A tyrosine lies on the helical surface of the phosphate transport regulator from Bacillota, where a long run of acidic side chains meets a largely uncharged patch. This surface is the target of a 67-residue minibinder that faces it with two helices. All structures and binding effects described here come from computed models of the complex, not from measurement.

Target sequence: MAQKKGNDYFTMLVDNVKCSCEAAELLWENMNEYDYVNLPEKIQDIHEVEHRGDLGKHSLMGKLMKEFLPPIEREDIMALTNIIDDVTDVLDEVLTNLYMYNIRSLRPEALEFAALIRKCCAAMKEMLEDFRNFRRSPTLKEKIITLNRLEEEGDQLYTRAVHRLYTEENDAVQILVWTTIYNCLEECCDCCEHVADSVEMAIMKNT

Starting binder sequence: MKEFLARRARRFLREAAALKFALMIGEGLTLRYSGDMAAFRALQEARRSVAYRMRAAKRYLKDDLGQ

The predicted pose of the binder on its target:
């Protein structure tokens, strides 16, 4: 047993969020300098980040199952770990969908989404960095509010993007494809908000 | 027993994917033809809920059932 050197679950959660941030950065870079020809290679790069995130999740879960005295409810650590992994998973799907649907050029709102997703992931990381001090942190609630505000921006962007798509585009295949892409991008923001919800729940249950 | 549970999870995922697709199209058609924002938000929230449950089922297949 690792007595006084026990597992630092708060650091492990932050390390897992760093994978989400790394995936969001790769997404932004690839969408900002979009190159369909090299997209399969870029998909592989983001898959490797997702894989590292998945390994981090499983390492945390394995340690948690053997943990005698977790710092907060075991169920709350599990929920946070799973929801953080969902963020990386959904980010990983965006480039794959762009390739699968043969997207050769991006609509402007897709790039706006990628930038917003970077902000959401950065805000999520800052929130999780504060979370170890949730009983006393003077800034954690503001960081939760910031992430909720960013998700609201994502919801507004989604609404605008889908409305423009359905009113300006005449090709039914393009409408279907881009609605699917916008759904995937919106899910990235929605997953980040779910992490904030899990943090709020963990605070309530452990205070 | 794992193969039975995996088949149930995959059936759920197929049914949920169809529902998610229908909700996605309903969101766009609502915006285009009616502009009813309450209906649009209800469809969006339902689709988000389906997406969340699909992610949980995918996790179950991968992590618990080794698929």

Each mutant is made from, and compared with, the best design so far, called the parent sequence.

The first mutant is R47->E/A51->P/R55->K. Binder R47 engages target N183 and E186, A51 grazes target E187, and R55 forms salt bridges with target D86 and E187. With these substitutions, binding should weaken greatly, and no reliable pose emerges. Charge reversal beside a carboxylate and a proline within a helix are both plausible causes.

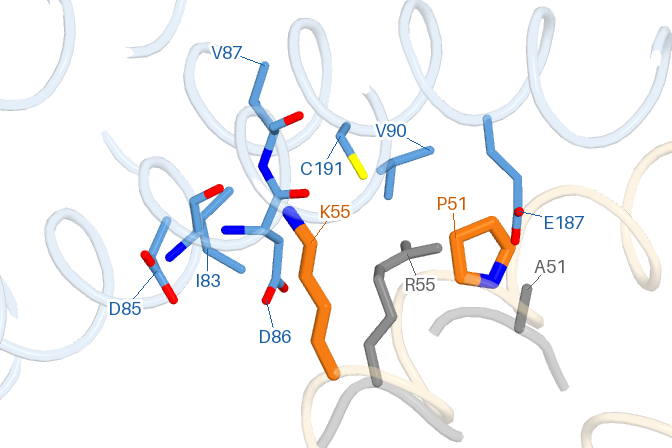
R55->K and A51->P laid onto the parent pose, with old side chains gray, new ones orange and target residues, including D86 and E187, blue. These views use one predicted model apiece and draw its polar contacts as dashes; the text goes by what most predictions agree on, which may be fewer bonds.

In K58->Y/R59->T, the original lysine brushes target E93, while the arginine rests on target N82 and pairs with D86. The prediction is a steep decline from the parent sequence. The mutant cannot be placed with confidence, perhaps because it has lost positive charge opposite an acidic surface.

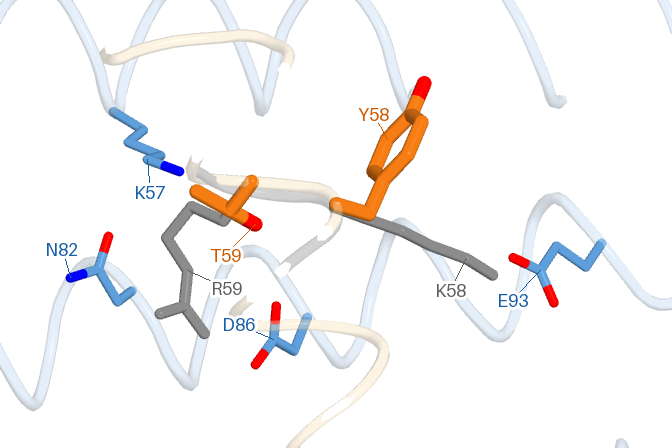
R59->T and K58->Y with target K57, N82, D86 and E93.

Consider Q44->R, at a glutamine that hydrogen-bonds to target D155 and E186. Modelled affinity is neither raised nor lowered appreciably, and the parent sequence stays. The arginine pairs with target D155 and lies against Y158, apparently an even trade for the hydrogen bonds.

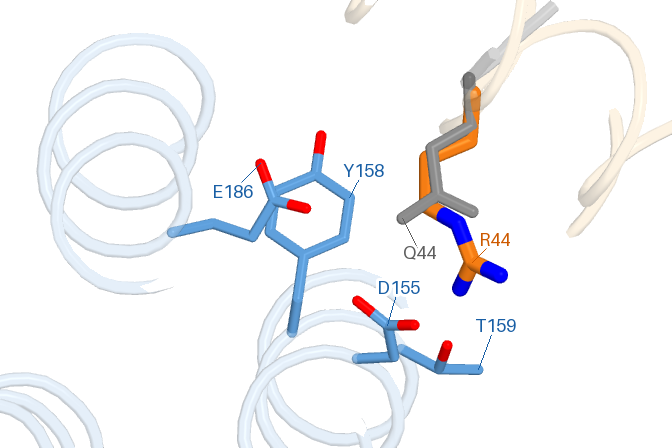
Q44->R with target D155, Y158, T159 and E186.

E27->M/L31->N/F40->S replaces a glutamate hydrogen-bonded to target Y158, a leucine against target V162 and H163, and a phenylalanine against target Y158 and T159. Predicted affinity stands far below that of the parent sequence. No dependable pose results; the loss of nonpolar packing, the hydrogen bond or both may be responsible.

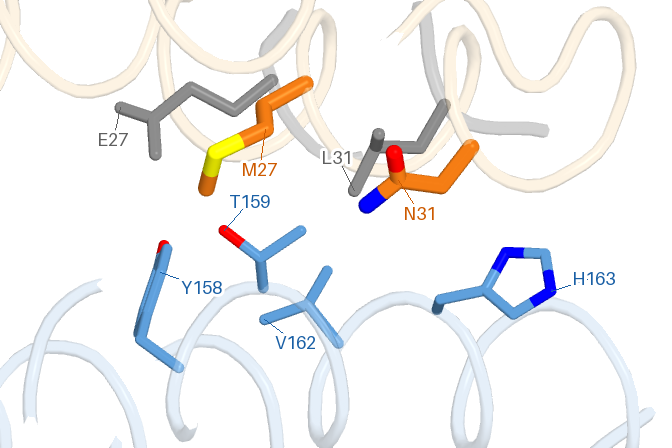
L31->N and E27->M with target Y158, T159, V162 and H163.

Y52->F removes the hydroxyl from a binder ring that rests on target H194. In the model this seems favorable to binding, and the mutant becomes the parent sequence. The ring still meets H194, while binder R55 loses its salt bridge to target D86, so the contacts do not explain the gain.

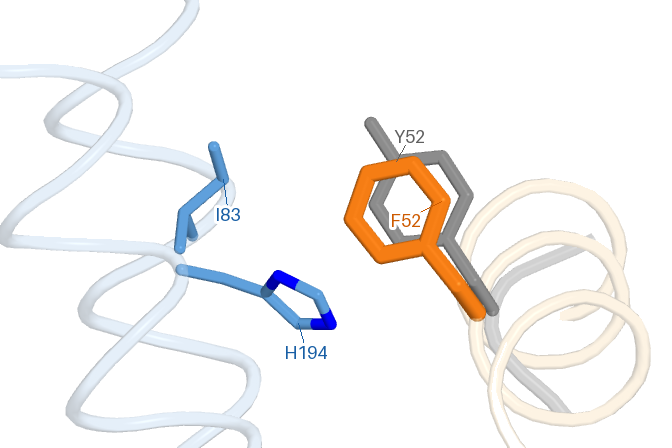
Y52->F with target I83 and H194.

K62->I replaces a lysine paired with target D54. When it is applied, contact with the target should weaken. Isoleucine finds no lasting partner, suggesting that this position needs a long, positive side chain to reach the nearby carboxylates.

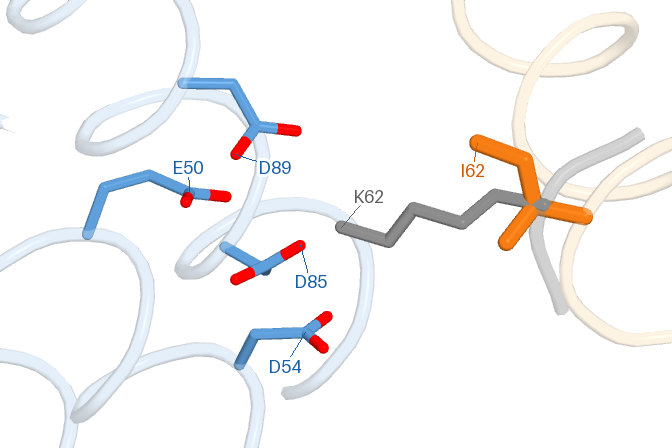
K62->I with target E50, D54, D85 and D89.

K20->R/R55->H alters two binder residues paired with target E187; R55 also pairs with target E93 and lies over D86 and V90. The computed result is a large decline in affinity. R20 keeps its salt bridge, whereas H55 touches D86 and hydrogen-bonds to E187 without forming ion pairs. The shorter, mostly neutral histidine is the likelier cause, although it is not tested alone.

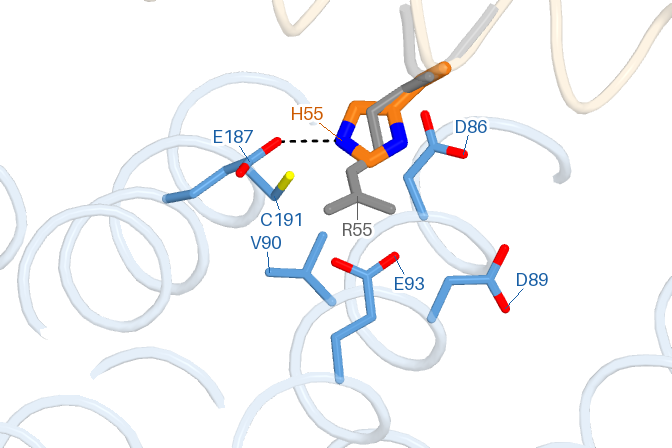
R55->H with target residues including D86, V90, E93 and E187.

Consider M24->A/K62->R, where the methionine lies against target T179, T180 and N183 and the lysine pairs with target D54. Predicted affinity is raised, and both substitutions enter the parent sequence. R62 now pairs with target D85 and D89, despite the like charge of target K57 nearby. A24 makes only glancing contact, but binder I25 settles onto target T179. The new ion pairs, a closer fit of the first helix, or both could account for the gain.

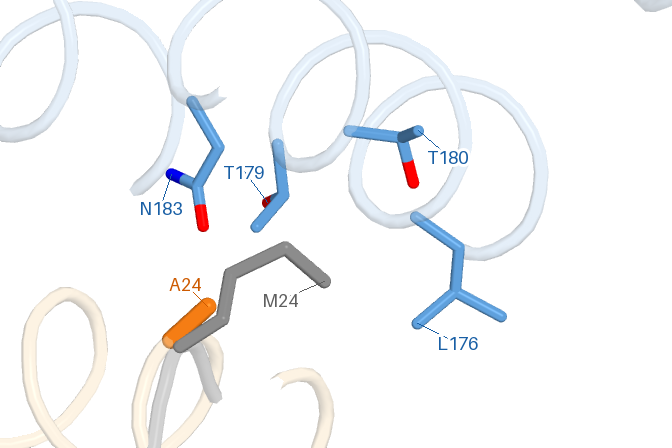
M24->A with target L176, T179, T180 and N183.

I25->F/R32->L changes an isoleucine resting on target L176 and T179, and an arginine that lies against target Y166 and hydrogen-bonds to its backbone. Expected affinity stands below that of the parent sequence. F25 meets target Y166 and L176, and L32 meets target Y166 and T167. This packing may not repay the loss of the backbone hydrogen bond and of that between binder R47 and target N183.

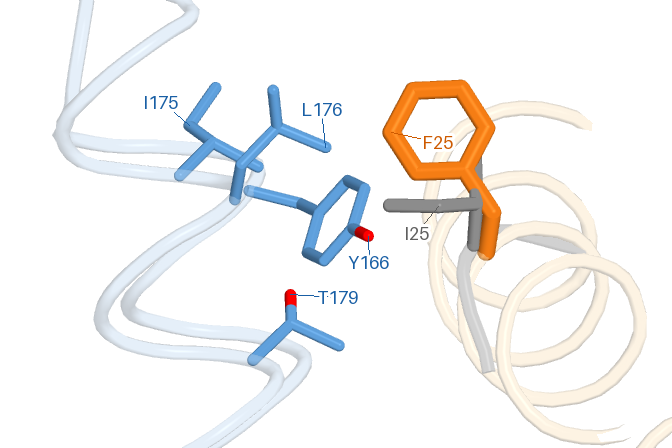
I25->F with target Y166, I175, L176 and T179.

In M37->Q/Q44->L/R48->H, the original methionine skims target T159, the glutamine hydrogen-bonds to target D155 and E186, and the arginine pairs with target E151, D155 and E186. The combination seems inconsequential for predicted binding and is not carried forward. Q37 has no stable contact, L44 leans on target Y158, and H48 hydrogen-bonds to target E186 and touches D190. New packing may offset the lost salt bridges.

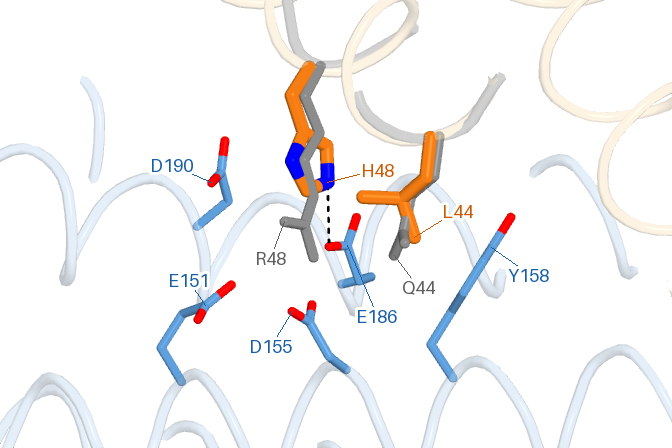
R48->H and Q44->L with target E151, D155, Y158, E186 and D190.

E27->Q/R47->D/R62->K affects a glutamate bonded to target Y158, an arginine engaging target Y158, N183 and E186, and another paired with target D85 and D89. Binding should weaken sharply with these substitutions, and the pose becomes uncertain. An aspartate facing target E186 is the most obvious suspect, but the milder substitutions may contribute.

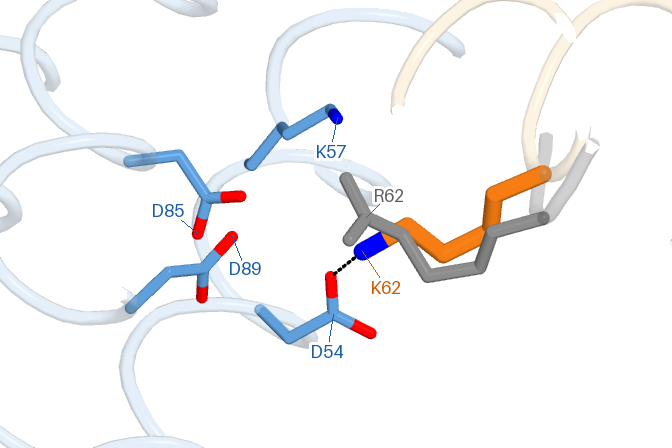
R62->K with target D54, K57, D85 and D89.

F21->M/Q44->R/R48->K replaces a phenylalanine on target L176, together with the glutamine and arginine that engage the target's E151, D155 and E186 cluster. The prediction is an improvement in affinity, making this the parent sequence. K48 keeps the arginine's salt bridges and also pairs with target D190, R44 rests on target D155, and M21 scarcely reaches target L176. Since Q44->R alone is neutral in the starting binder, the lysine's fit among the carboxylates is a plausible explanation, though its effect is not isolated.

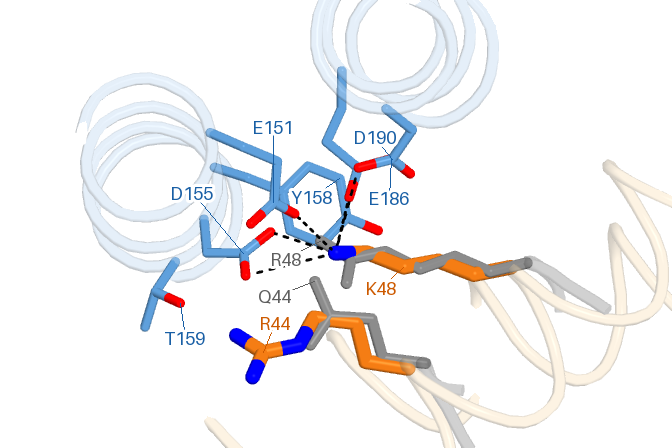
R48->K and Q44->R with target residues including E151, D155, E186 and D190.

Consider R55->W, at an arginine that covers target D86 and V90 and pairs with E93 and E187. Relative to the parent sequence, modelled affinity is lowered. Tryptophan spreads over target D89, V90 and E93 and hydrogen-bonds to E187, but its bulk probably cannot replace a charge in such acidic surroundings.

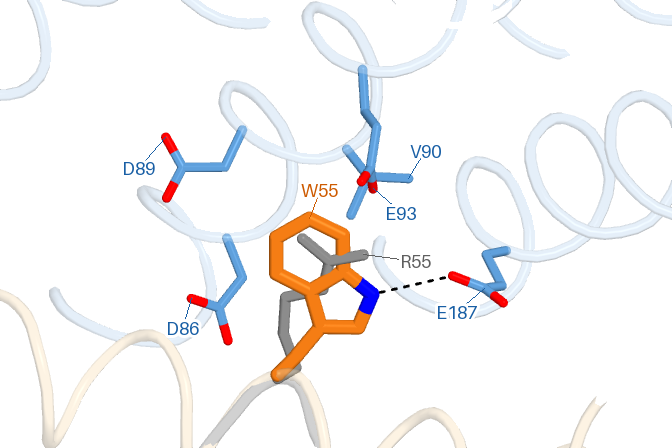
R55->W with target D86, D89, V90, E93 and E187.

M37->A/D63->P removes a methionine just touching target T159 and an aspartate that pairs with target K57 while lying near D54. Computed affinity falls below that of the parent sequence. Neither new residue holds a contact, and the lost salt bridge or a helix disturbed by proline could explain the decline.

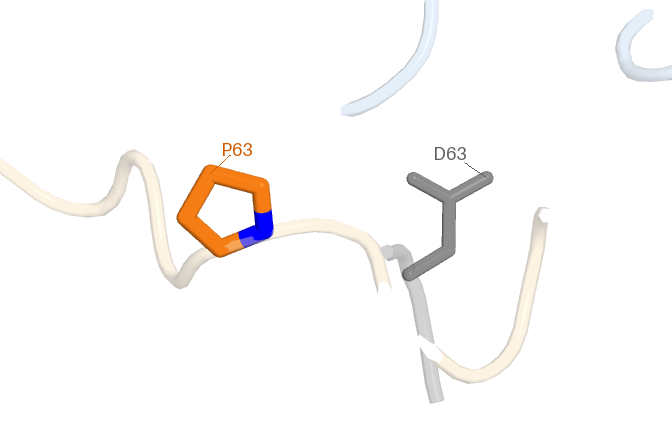
D63->P, with the parent binder laid onto the new pose and no target residue close enough to be drawn.

In R44->Y/R47->A, the first arginine rests on target D155 and the second engages target Y158, N183 and E186. The pair appears unfavorable to binding in the model. Y44 hydrogen-bonds to target D155 and E186, but A47 makes no steady contact and binder K48 loses its salt bridge to E186. The tyrosine probably cannot make up for the missing R47 network.

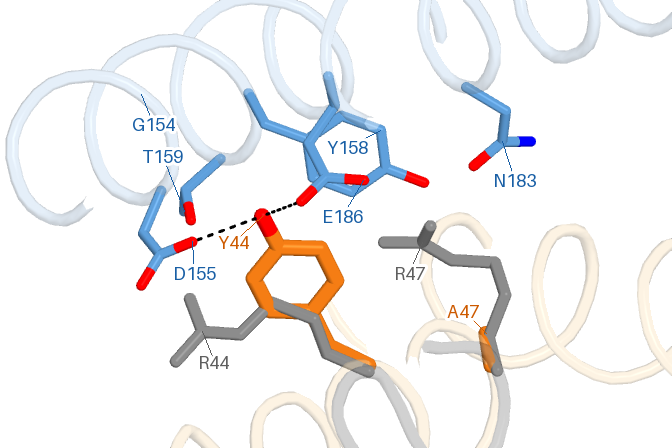
R44->Y and R47->A with target residues including D155, Y158, N183 and E186.

G28->M/F40->Y/R59->N alters a glycine grazing target V162 and Y166, a phenylalanine on target Y158 and T159, and an arginine that touches target N82 and pairs with D86. Contact with the target is expected to weaken greatly. With no trustworthy pose, crowding by the larger side chains and loss of the salt bridge both remain possible reasons.

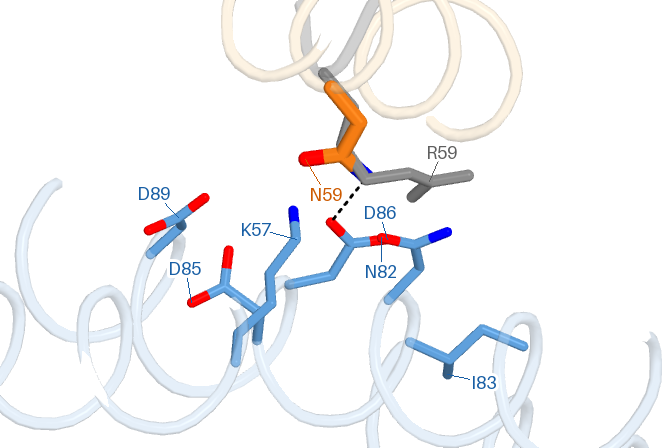
R59->N with target residues including K57, N82 and D86.

The best design overall carries F21->M/M24->A/Q44->R/R48->K/Y52->F/K62->R. Its interface is modelled with confidence, and it is predicted to bind far better than the starting binder.

Final binder sequence: MKEFLARRARRFLREAAALKMALAIGEGLTLRYSGDMAAFRALREARKSVAFRMRAAKRYLRDDLGQ

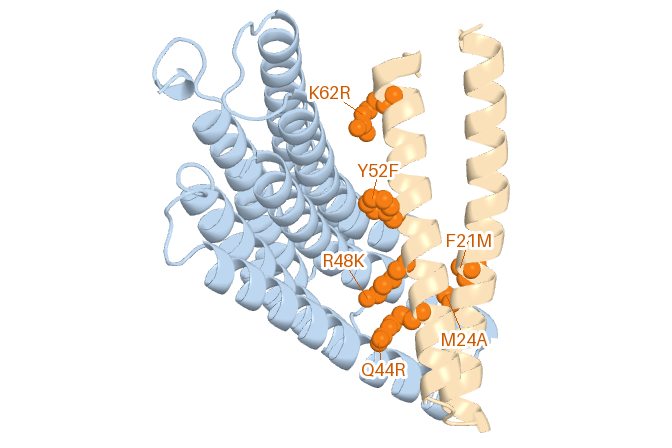
The final complex, with the target pale blue, the binder pale orange and side chains that differ from the start as orange spheres.

Against this target, the predictions favor a second helix lined with long, positive side chains: R47 facing target N183 and E186, K48 among target E151, D155, E186 and D190, R55 between target E93 and E187, R59 at target D86, and R62 at target D85 and D89. The evidence is most direct at binder positions 55 and 62, where single uncharged replacements lower predicted affinity. Positions 44 and 48 are more tolerant, and phenylalanine is preferred to tyrosine at position 52, against target H194.

Around target Y158, V162 and Y166, the predictions favor keeping the binder's nonpolar L31 and F40 and the hydrogen bonds from E27 and R32, although these are tested only in combinations. Binder position 24 can be small. The changes to avoid, each seen in mutants with weaker predicted binding, are an acidic residue at position 47, proline in the second helix, and loss of positive charge at positions 47, 55, 59 or 62.